# Substitutions in a minibinder against a DUF4288 protein

The target, a DUF4288 domain-containing protein from Cyanobacteriota (possibly one domain of it): MNKPLNETLSRELGDSVASKPKTPFENAYRAALATKGAMYVQGFLVIVGKSEEPIEHAWIELDEQTVDPTLPHLNRDSQKLCYFTAQRLSIKQLKAAVEEAKEDYPEDNPLPIYGAAPYEYYGDVMLGGMDYLEAYEAARTKCRESLERP

The starting binder, 84 residues long: SKRRARRLRHLLKLIELIRETPPGSYFYNGYSRLLKRRLEKNGFAEAARRVVRFDAAGNAIINYAELDRADRLLQAELARVLAQ

Computed backbone of the complex, before any changes:
């Protein structure tokens, strides 16, 4: 079940971290580091009625709410956005994963690359397994249902 | 070194994930693409070519006998690194 989107905080935090379009993983990374008590979340975004395939995305969770610092750049009615969680990381886990990736592959982006499949993950924490498969299938089902029934 | 051992363990984990993931699924293709790239970056380019191919639709085709050989090659290399 998706946690409710806090639209106001999403926009405020997006402004606070100077979020950019098409870089949801970096936006979420910066938002997570800036927000005490946040969890960093990776998964899929569905924009209802737009595509047969979900969008690889990242955001944060705070106080049982979805907070998406990329929201200001999506240009969509927030009621048309559905978030499907695949993986949640504490700030400590996130920092460790990014540091290891930079150490091992310094020429590579330590976070997933927007819009490109497959994930460019590093380490057990970043490799998704069955949770990613389940989240992807749920998100794709939503995409297809939303195209069949406006 | 400790970094090389870590990278070898992650390559072995990718092989395990590919074995556990349904062929043709979104993540099968993703893990396979990542395995190929990381084998190449870690000095195993010939193993990468033998293990992983992609069809015209972009779906991964894994040679499982070569995957098993790569697994053994990586385990032998990991053992060598840990003995240093």
């Amino acid at each position: 079940m998706n946690k409710p989107l806090n639209e106001t905080l999403s926009r405020e935090l997006g402004d606070s971290v100077a979020s950019k379009p098409k870089t949801p993983f970096e936006n979420a990374y910066r938002a997570a580091l800036a927000t005490k008590g946040a969890m960093y979340v990776q998964g899929f975004l569905v924009i209802v009625g737009k595509s047969e395939e979900p969008i690889e995305h990242a955001w944060i969770e705070l106080d049982e709410q979805t907070v998406d610092p990329t929201l200001p750049h999506l240009n969509r009615d927030s009621q048309k956005l559905c978030y499907f969680t695949a993986q949640r990381l504490s700030i400590k886990q996130l920092k460790a994963a990014v540091e290891e990736a930079k150490e091992d592959y310094p020429e590579d982006n330590p976070l997933p690359i927007y819009g490109a499949a497959p994930y460019e993950y590093y380490g057990d924490v970043m490799l998704g397994g069955m949770d990613y498969l389940e989240a992807y299938e749920a998100a794709r089902t939503k995409c297809r249902e939303s195209l069949e029934r406006p | 070194s400790k970094r090389r051992a870590r990278r070898l363990r992650h390559l072995l984990k990718l092989i395990e994930l590919i074995r556990e993931t349904p062929p043709g699924s979104y993540f099968y293709n993703g893990y396979s693409r990542l395995l190929k790239r990381r084998l190449e970056k870690n000095g195993f380019a010939e193993a990468a070519r033998r293990v992983v191919r992609f069809d015209a639709a972009g779906n991964a085709i894994i040679n499982y006998a070569e995957l098993d050989r790569a697994d053994r090659l990586l385990q032998a290399e990991l053992a060598r690194v840990l003995a240093q």

The site combines acidic and greasy surfaces. Binder helix 1 meets target E100, E103 and D104 and extends to L127. Helix 2 reaches target Y105 and D108 at one end, and a hydrophobic patch of F44, Y132, L133 and Y136, beside E56, at the other.

However plausible, all structures and binding effects here are computed, not measured. Each variant is built on the current lead, initially the starting binder, and compared with it.

## H to Q at position 10

Q: With this substitution, would the binder hold the target more firmly?

A: No, less firmly, by prediction. In helix 1, histidine rests against target Y122 and G123, whereas glutamine meets M126. The flat ring may fit that loop better than a flexible amide.

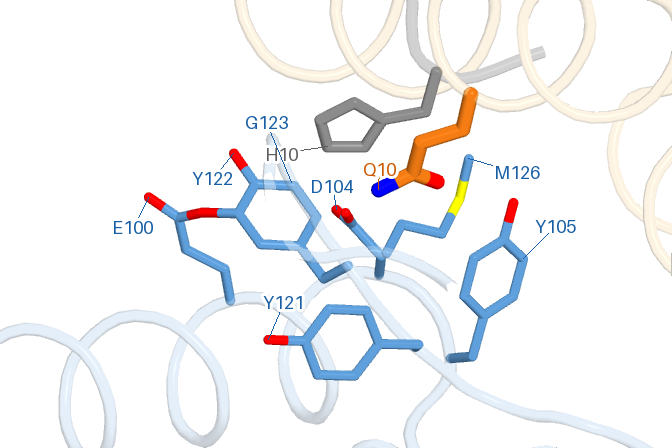
H to Q at position 10, old side chain gray and new orange, with target residues including Y122, G123 and M126 in blue. The close-ups each come from a single predicted structure, whose polar contacts are dashed; the discussion ignores those that don't recur across predictions.

## Y to K at position 26, N to Q at 42

Q: Does this variant bind more tightly or more loosely than the current lead?

A: More loosely, as modelled. Lysine swaps tyrosine's hydrogen bond to target E56 for a salt bridge, but gives up packing against Y119 and Y136. Further along helix 2, glutamine loses the hydrogen bond to target Y105. The binder moves, also separating its K41 from target D108. Either substitution could be responsible.

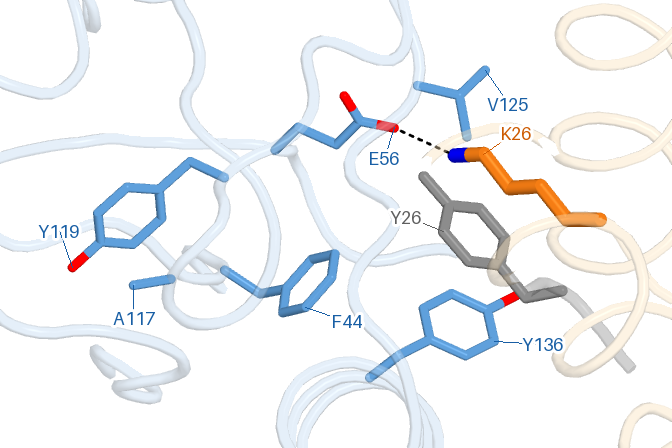
Y to K at position 26, with target E56, Y119 and Y136.

## R to I at position 6, R to K at 7, Y to F at 26

Q: Is this variant a stronger binder?

A: No, it is predicted to be far weaker, and cannot be placed reliably. In the lead, binder R6 pairs with target E103 and D104, binder R7 lies against target D104 and Y105, and binder Y26 hydrogen-bonds to target E56. Losing a positive charge and a hydroxyl could both matter.

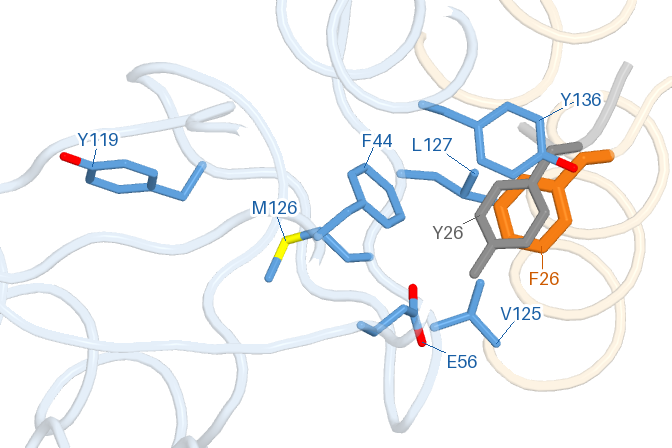
Y to F at position 26, with target F44, E56 and Y136.

## H to K at position 10, L to G at 17, A to L at 70

Q: Is binding lost with these substitutions?

A: Yes, predicted binding declines, and the binder's placement is uncertain. The histidine that meets target Y122 and G123 is gone, as is the leucine against L127, and glycine may loosen helix 1. Binder position 70, in helix 4, has no lasting target contact in the lead.

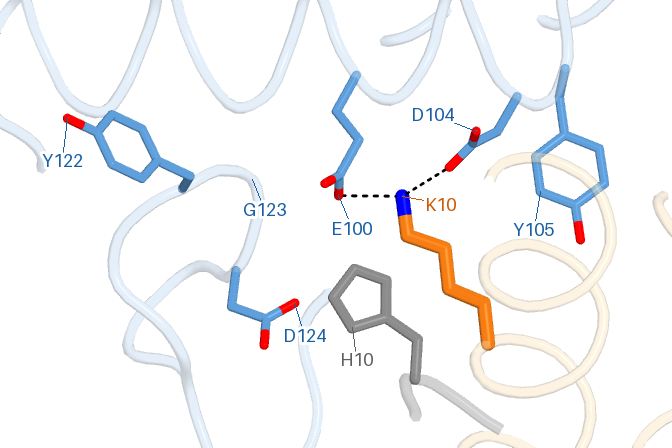
H to K at position 10, with target D104, Y122 and G123.

## R to S at position 3, E to Q at 20

Q: Would this pair give a firmer hold?

A: Yes, a firmer one is predicted. Near the start of helix 1, serine gives up arginine's salt bridge to target E103, but still touches it and hydrogen-bonds to D104. Binder position 20 makes no steady contact either way, though removing its negative charge may suit this acidic site. Neither can be credited alone, and both enter the current lead.

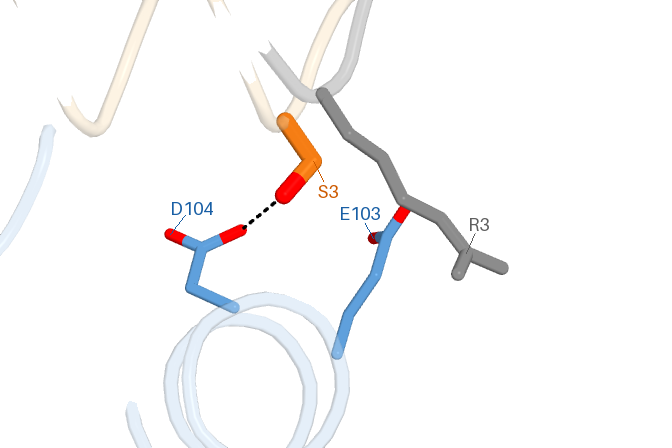
R to S at position 3, with target E103 and D104.

## R to A at position 7, R to Y at 38, K to L at 41

Q: Is binding tighter or looser with these substitutions?

A: Far looser, by prediction. Alanine loses contact with target D104 and only grazes Y105. Tyrosine and leucine stay against target Y105 as the binder shifts, but the salt bridges from these positions to D108 disappear. New links to that aspartate, a hydrogen bond from binder Y38 and a salt bridge from binder R37, apparently cannot compensate.

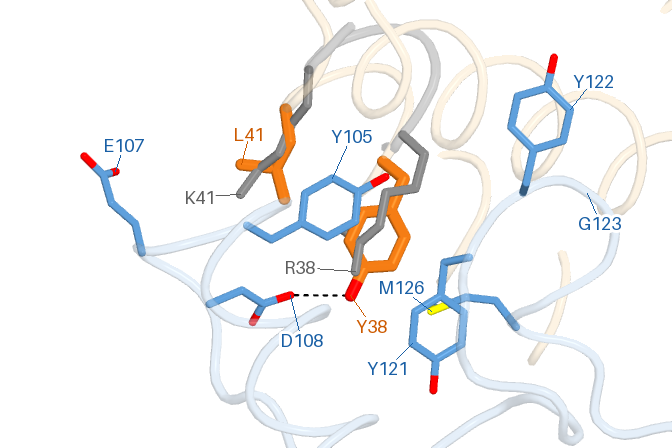
R to Y at position 38 and K to L at 41, with target Y105, D108 and M126.

## S to T at position 25

Q: Is this variant a stronger binder than the current lead?

A: No, it is computed to be about equivalent, and is not kept. Neither side chain in this binder loop engages the target steadily. The binder resettles, bringing its Y26 against target F44 and its K41 to target E107, without evident benefit.

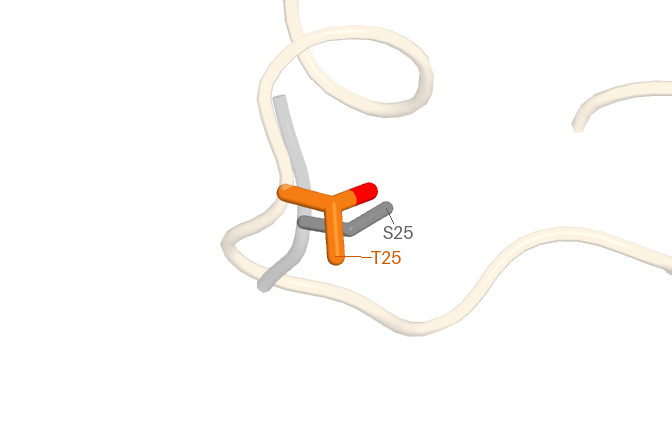
S to T at position 25, with no target residue close enough to draw.

## L to I at position 34, R to L at 37

Q: Is binding lost with this pair?

A: No, predicted binding is roughly preserved, and the lead stands. Binder L34 rests against target Y122, while isoleucine, in a shifted complex, just brushes L127. Binder position 37 loses its salt bridge to target D124. These helix 2 contacts seem dispensable in this lead.

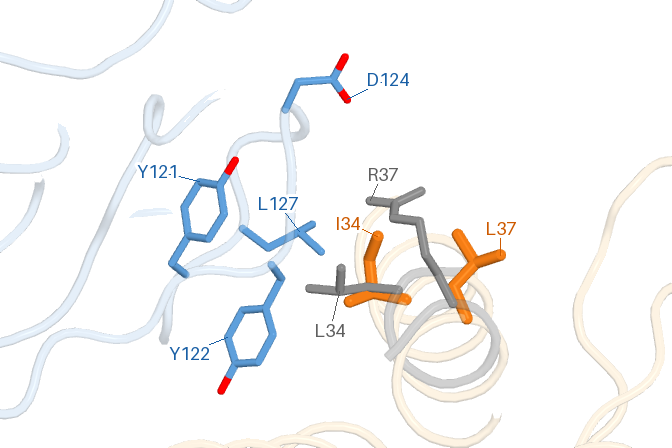
L to I at position 34 and R to L at 37, with target Y122, D124 and L127.

## K to A at position 13

Q: Would alanine here make the binder hold more firmly?

A: No, about as firmly as before in the model, so lysine stays. Its glancing contact with target E120 gives way to alanine against M126, and the binder moves so that its R37 pairs with target D108. The exchanges may simply balance.

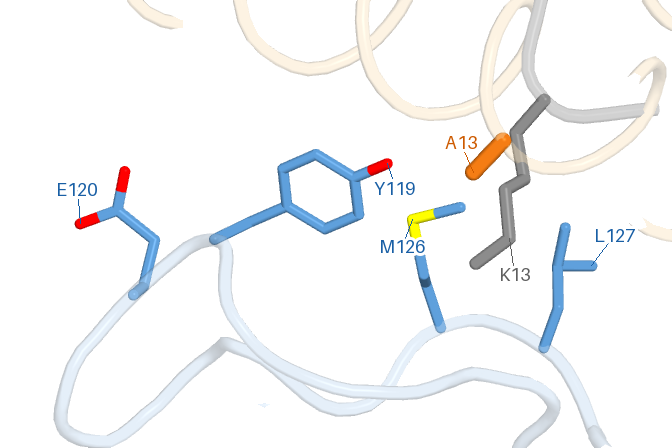
K to A at position 13, with target E120 and M126.

## H to K at position 10, Y to L at 26, F to R at 27

Q: Does this variant bind more tightly or more loosely?

A: Looser binding is expected. In a changed orientation, lysine leaves target E120 for salt bridges with E100 and D104. Binder positions 26 and 27 disengage, however, abandoning target E56, L127, Y132, L133 and Y136. Charged arginine is probably a poor replacement for phenylalanine on a greasy patch.

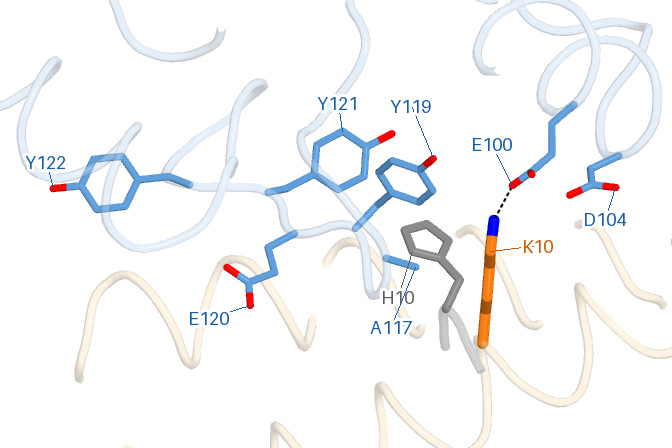
H to K at position 10, with target E100, D104 and E120.

## R to Q at position 6, R to E at 7, K to Q at 13

Q: Do these substitutions make a stronger binder?

A: No, a far weaker one is predicted, with no dependable bound arrangement. The lead's arginines face target E100, E103, D104 and Y105, while its K13 only skims target E120. Removing positive charges and adding glutamate beside the acidic helix likely turns attraction into repulsion.

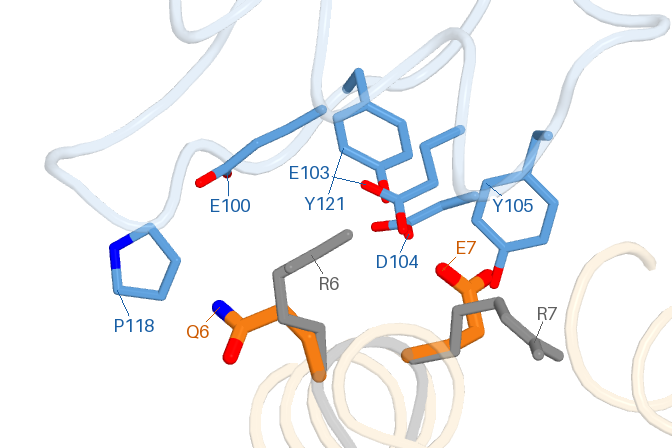
R to Q at position 6 and R to E at 7, laid onto the earlier design's pose, with target E100, E103, D104 and Y105.

## K to S at position 41

Q: Is binding lost with this substitution?

A: Yes, computed binding declines. Serine still touches target Y105 but cannot reproduce lysine's salt bridge to D108. As the only substitution, it suggests that a long, positive side chain is useful here.

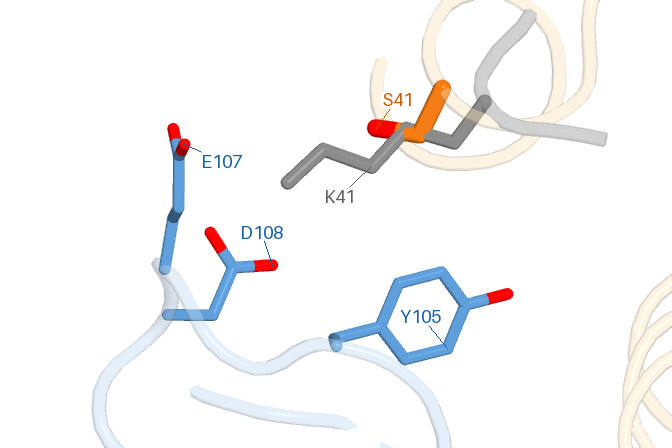
K to S at position 41, with target Y105 and D108.

## R to L at position 6

Q: Would leucine here give a firmer hold?

A: No, the predicted hold is far less firm, and no trustworthy placement emerges. Arginine lies along target E100 and pairs with E103 and D104. Leucine offers those carboxylates neither charge nor hydrogen bonds, which probably explains why this substitution alone costs so much.

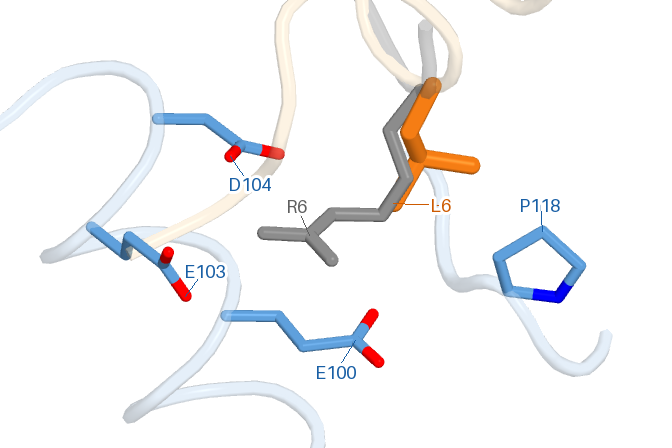
R to L at position 6, laid onto the earlier design's pose, with target E100, E103 and D104.

## S to A at position 3, L to D at 14, Y to W at 31

Q: Is this variant tighter or looser than the current lead?

A: Looser, as modelled, with the binder repositioned. Alanine loses the hydrogen bond to target D104. Aspartate trades leucine's packing against target Y122 for faint contacts with G115, A116 and M126, and the ring at binder position 31 moves from target L127 to G129. A charge in place of greasy leucine may be costly, but its effect is not isolated.

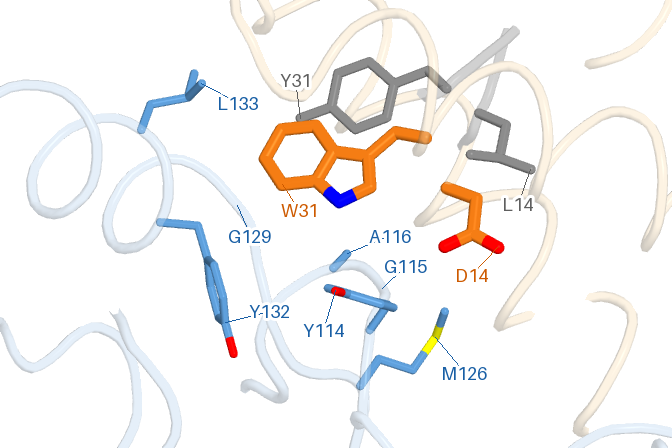
Y to W at position 31 and L to D at 14, with target G115, A116, M126 and G129.

## G to N at position 30

Q: Is this variant a stronger binder?

A: Yes, it is predicted to be stronger, and becomes the current lead. Glycine in helix 2 scarcely reaches target L127, whereas asparagine rests against P118. The binder also resettles, bringing its H10, L14 and L17 against target G123, L127 and G129, respectively. The gain may come from this broader fit as well as the added side chain.

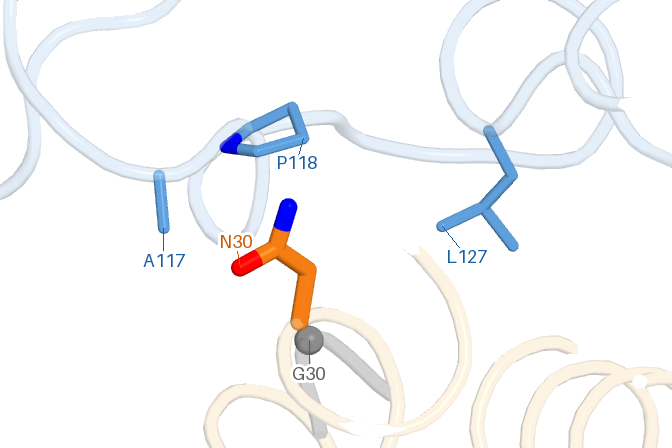
G to N at position 30, with target P118 and L127.

## L to I at position 11, R to K at 33, L to F at 34

Q: Is binding lost with these substitutions?

A: No, predicted binding is gained, and all three join the current lead. Phenylalanine lies against target E120, where leucine only brushes the loop. Lysine grazes target P118, isoleucine makes no steady contact, and binder Y31 gains target L133. The larger ring may fill space better, though its share is unknown.

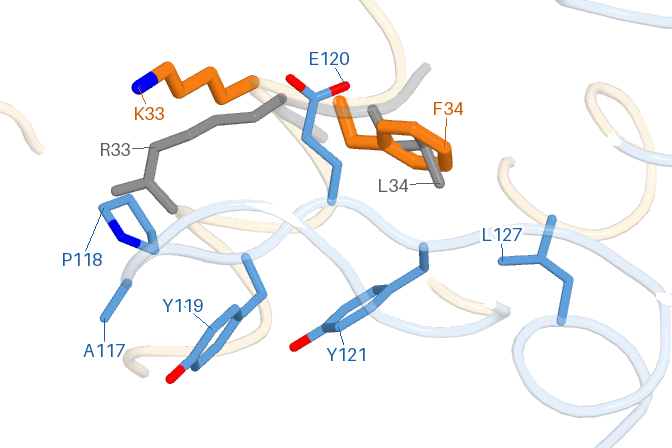
L to F at position 34 and R to K at 33, with target P118 and E120.

## S to K at position 3, N to Q at 30, K to F at 41

Q: Would the binder hold more firmly with these substitutions?

A: No, far less firmly by prediction, and its position is unresolved. In the lead, serine hydrogen-bonds to target D104, asparagine meets P118 and lysine pairs with D108. Phenylalanine cannot form that salt bridge, and the other, longer replacements may fit poorly.

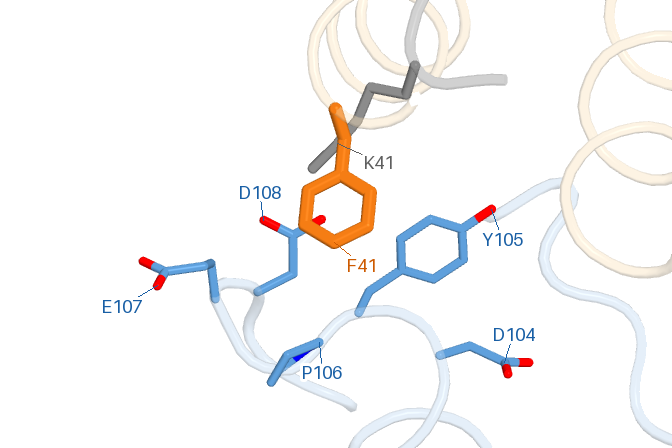
K to F at position 41, with target Y105 and D108.

## S to N at position 3

Q: Does this variant bind more tightly or more loosely?

A: Far more loosely, as computed. Asparagine loses serine's hydrogen bond to target D104 and merely skims E103 and D104. A small hydroxyl may suit this spot better than a larger amide, although the contacts hardly explain so large a drop.

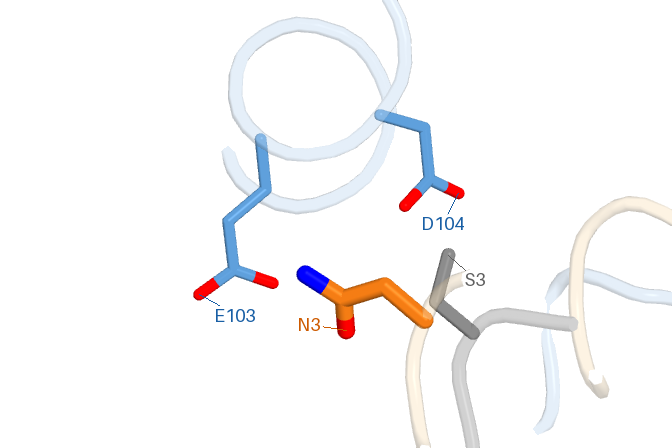
S to N at position 3, with target E103 and D104.

## Y to H at position 31, R to K at 37

Q: Is this variant a stronger binder than the current lead?

A: No, it is predicted to be far weaker. Histidine meets target L127 instead of L133. Lysine keeps the charge but loses arginine's salt bridges to target D108 and E120, perhaps through shorter reach. The binder shifts, pulling its H10 from target G123 and its Q20 from target M130. Since an earlier lead tolerates leucine at 37, either arginine matters more in this arrangement or the histidine bears much of the cost.

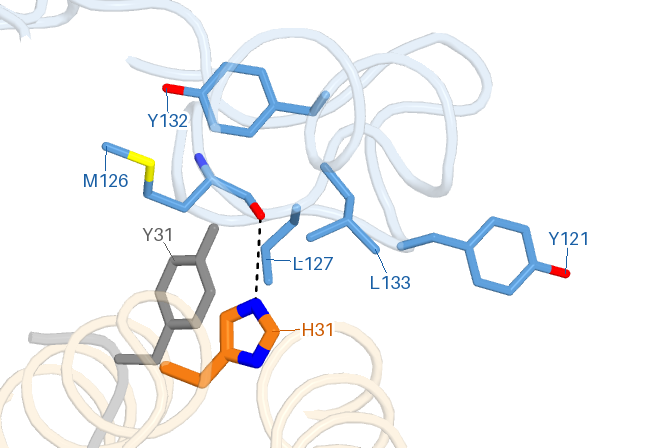
Y to H at position 31, with target L127 and L133.

## The resulting design

The best design overall: SKSRARRLRHILKLIELIRQTPPGSYFYNNYSKFLKRRLEKNGFAEAARRVVRFDAAGNAIINYAELDRADRLLQAELARVLAQ

It carries R to S at position 3, L to I at 11, E to Q at 20, G to N at 30, R to K at 33 and L to F at 34. It is predicted to bind far better than the starting binder, with a confidently modelled interface.

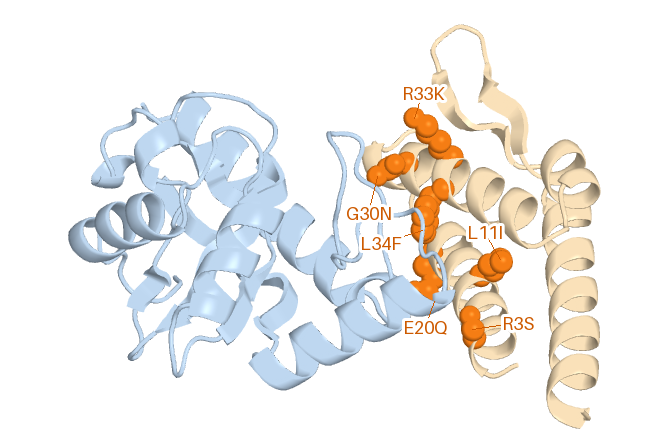
The whole final complex, target pale blue and binder pale orange, with side chains that differ from the start as orange spheres.

## What this target wants

The predictions favor long, positive side chains facing the target's acids. Single substitutions support binder R6, against target E103 and D104, and binder K41, against target D108. Binder R7 and R38 contact the same region, though their evidence comes from combined substitutions, and the value of binder R37 may depend on the pose. At binder position 3, the best option tried is a small serine that hydrogen-bonds to target D104.

Elsewhere the predictions favor close packing: binder H10 against target Y122 and G123, binder leucines 14 and 17 against target L127, and binder N30, rather than glycine, against target P118. Aromatic rings appear to suit helix 2, with binder Y26 hydrogen-bonding to target E56, binder F27 and Y31 on the hydrophobic patch, and binder F34 against target E120.

In the binder, they argue against removing the charge at 6 or 41, enlarging serine 3 or replacing histidine 10. More tentatively, they disfavor acids at 7 or 14 and the loss of the rings at 26 and 27. A new salt bridge does not ensure better predicted binding when packing is lost along the way.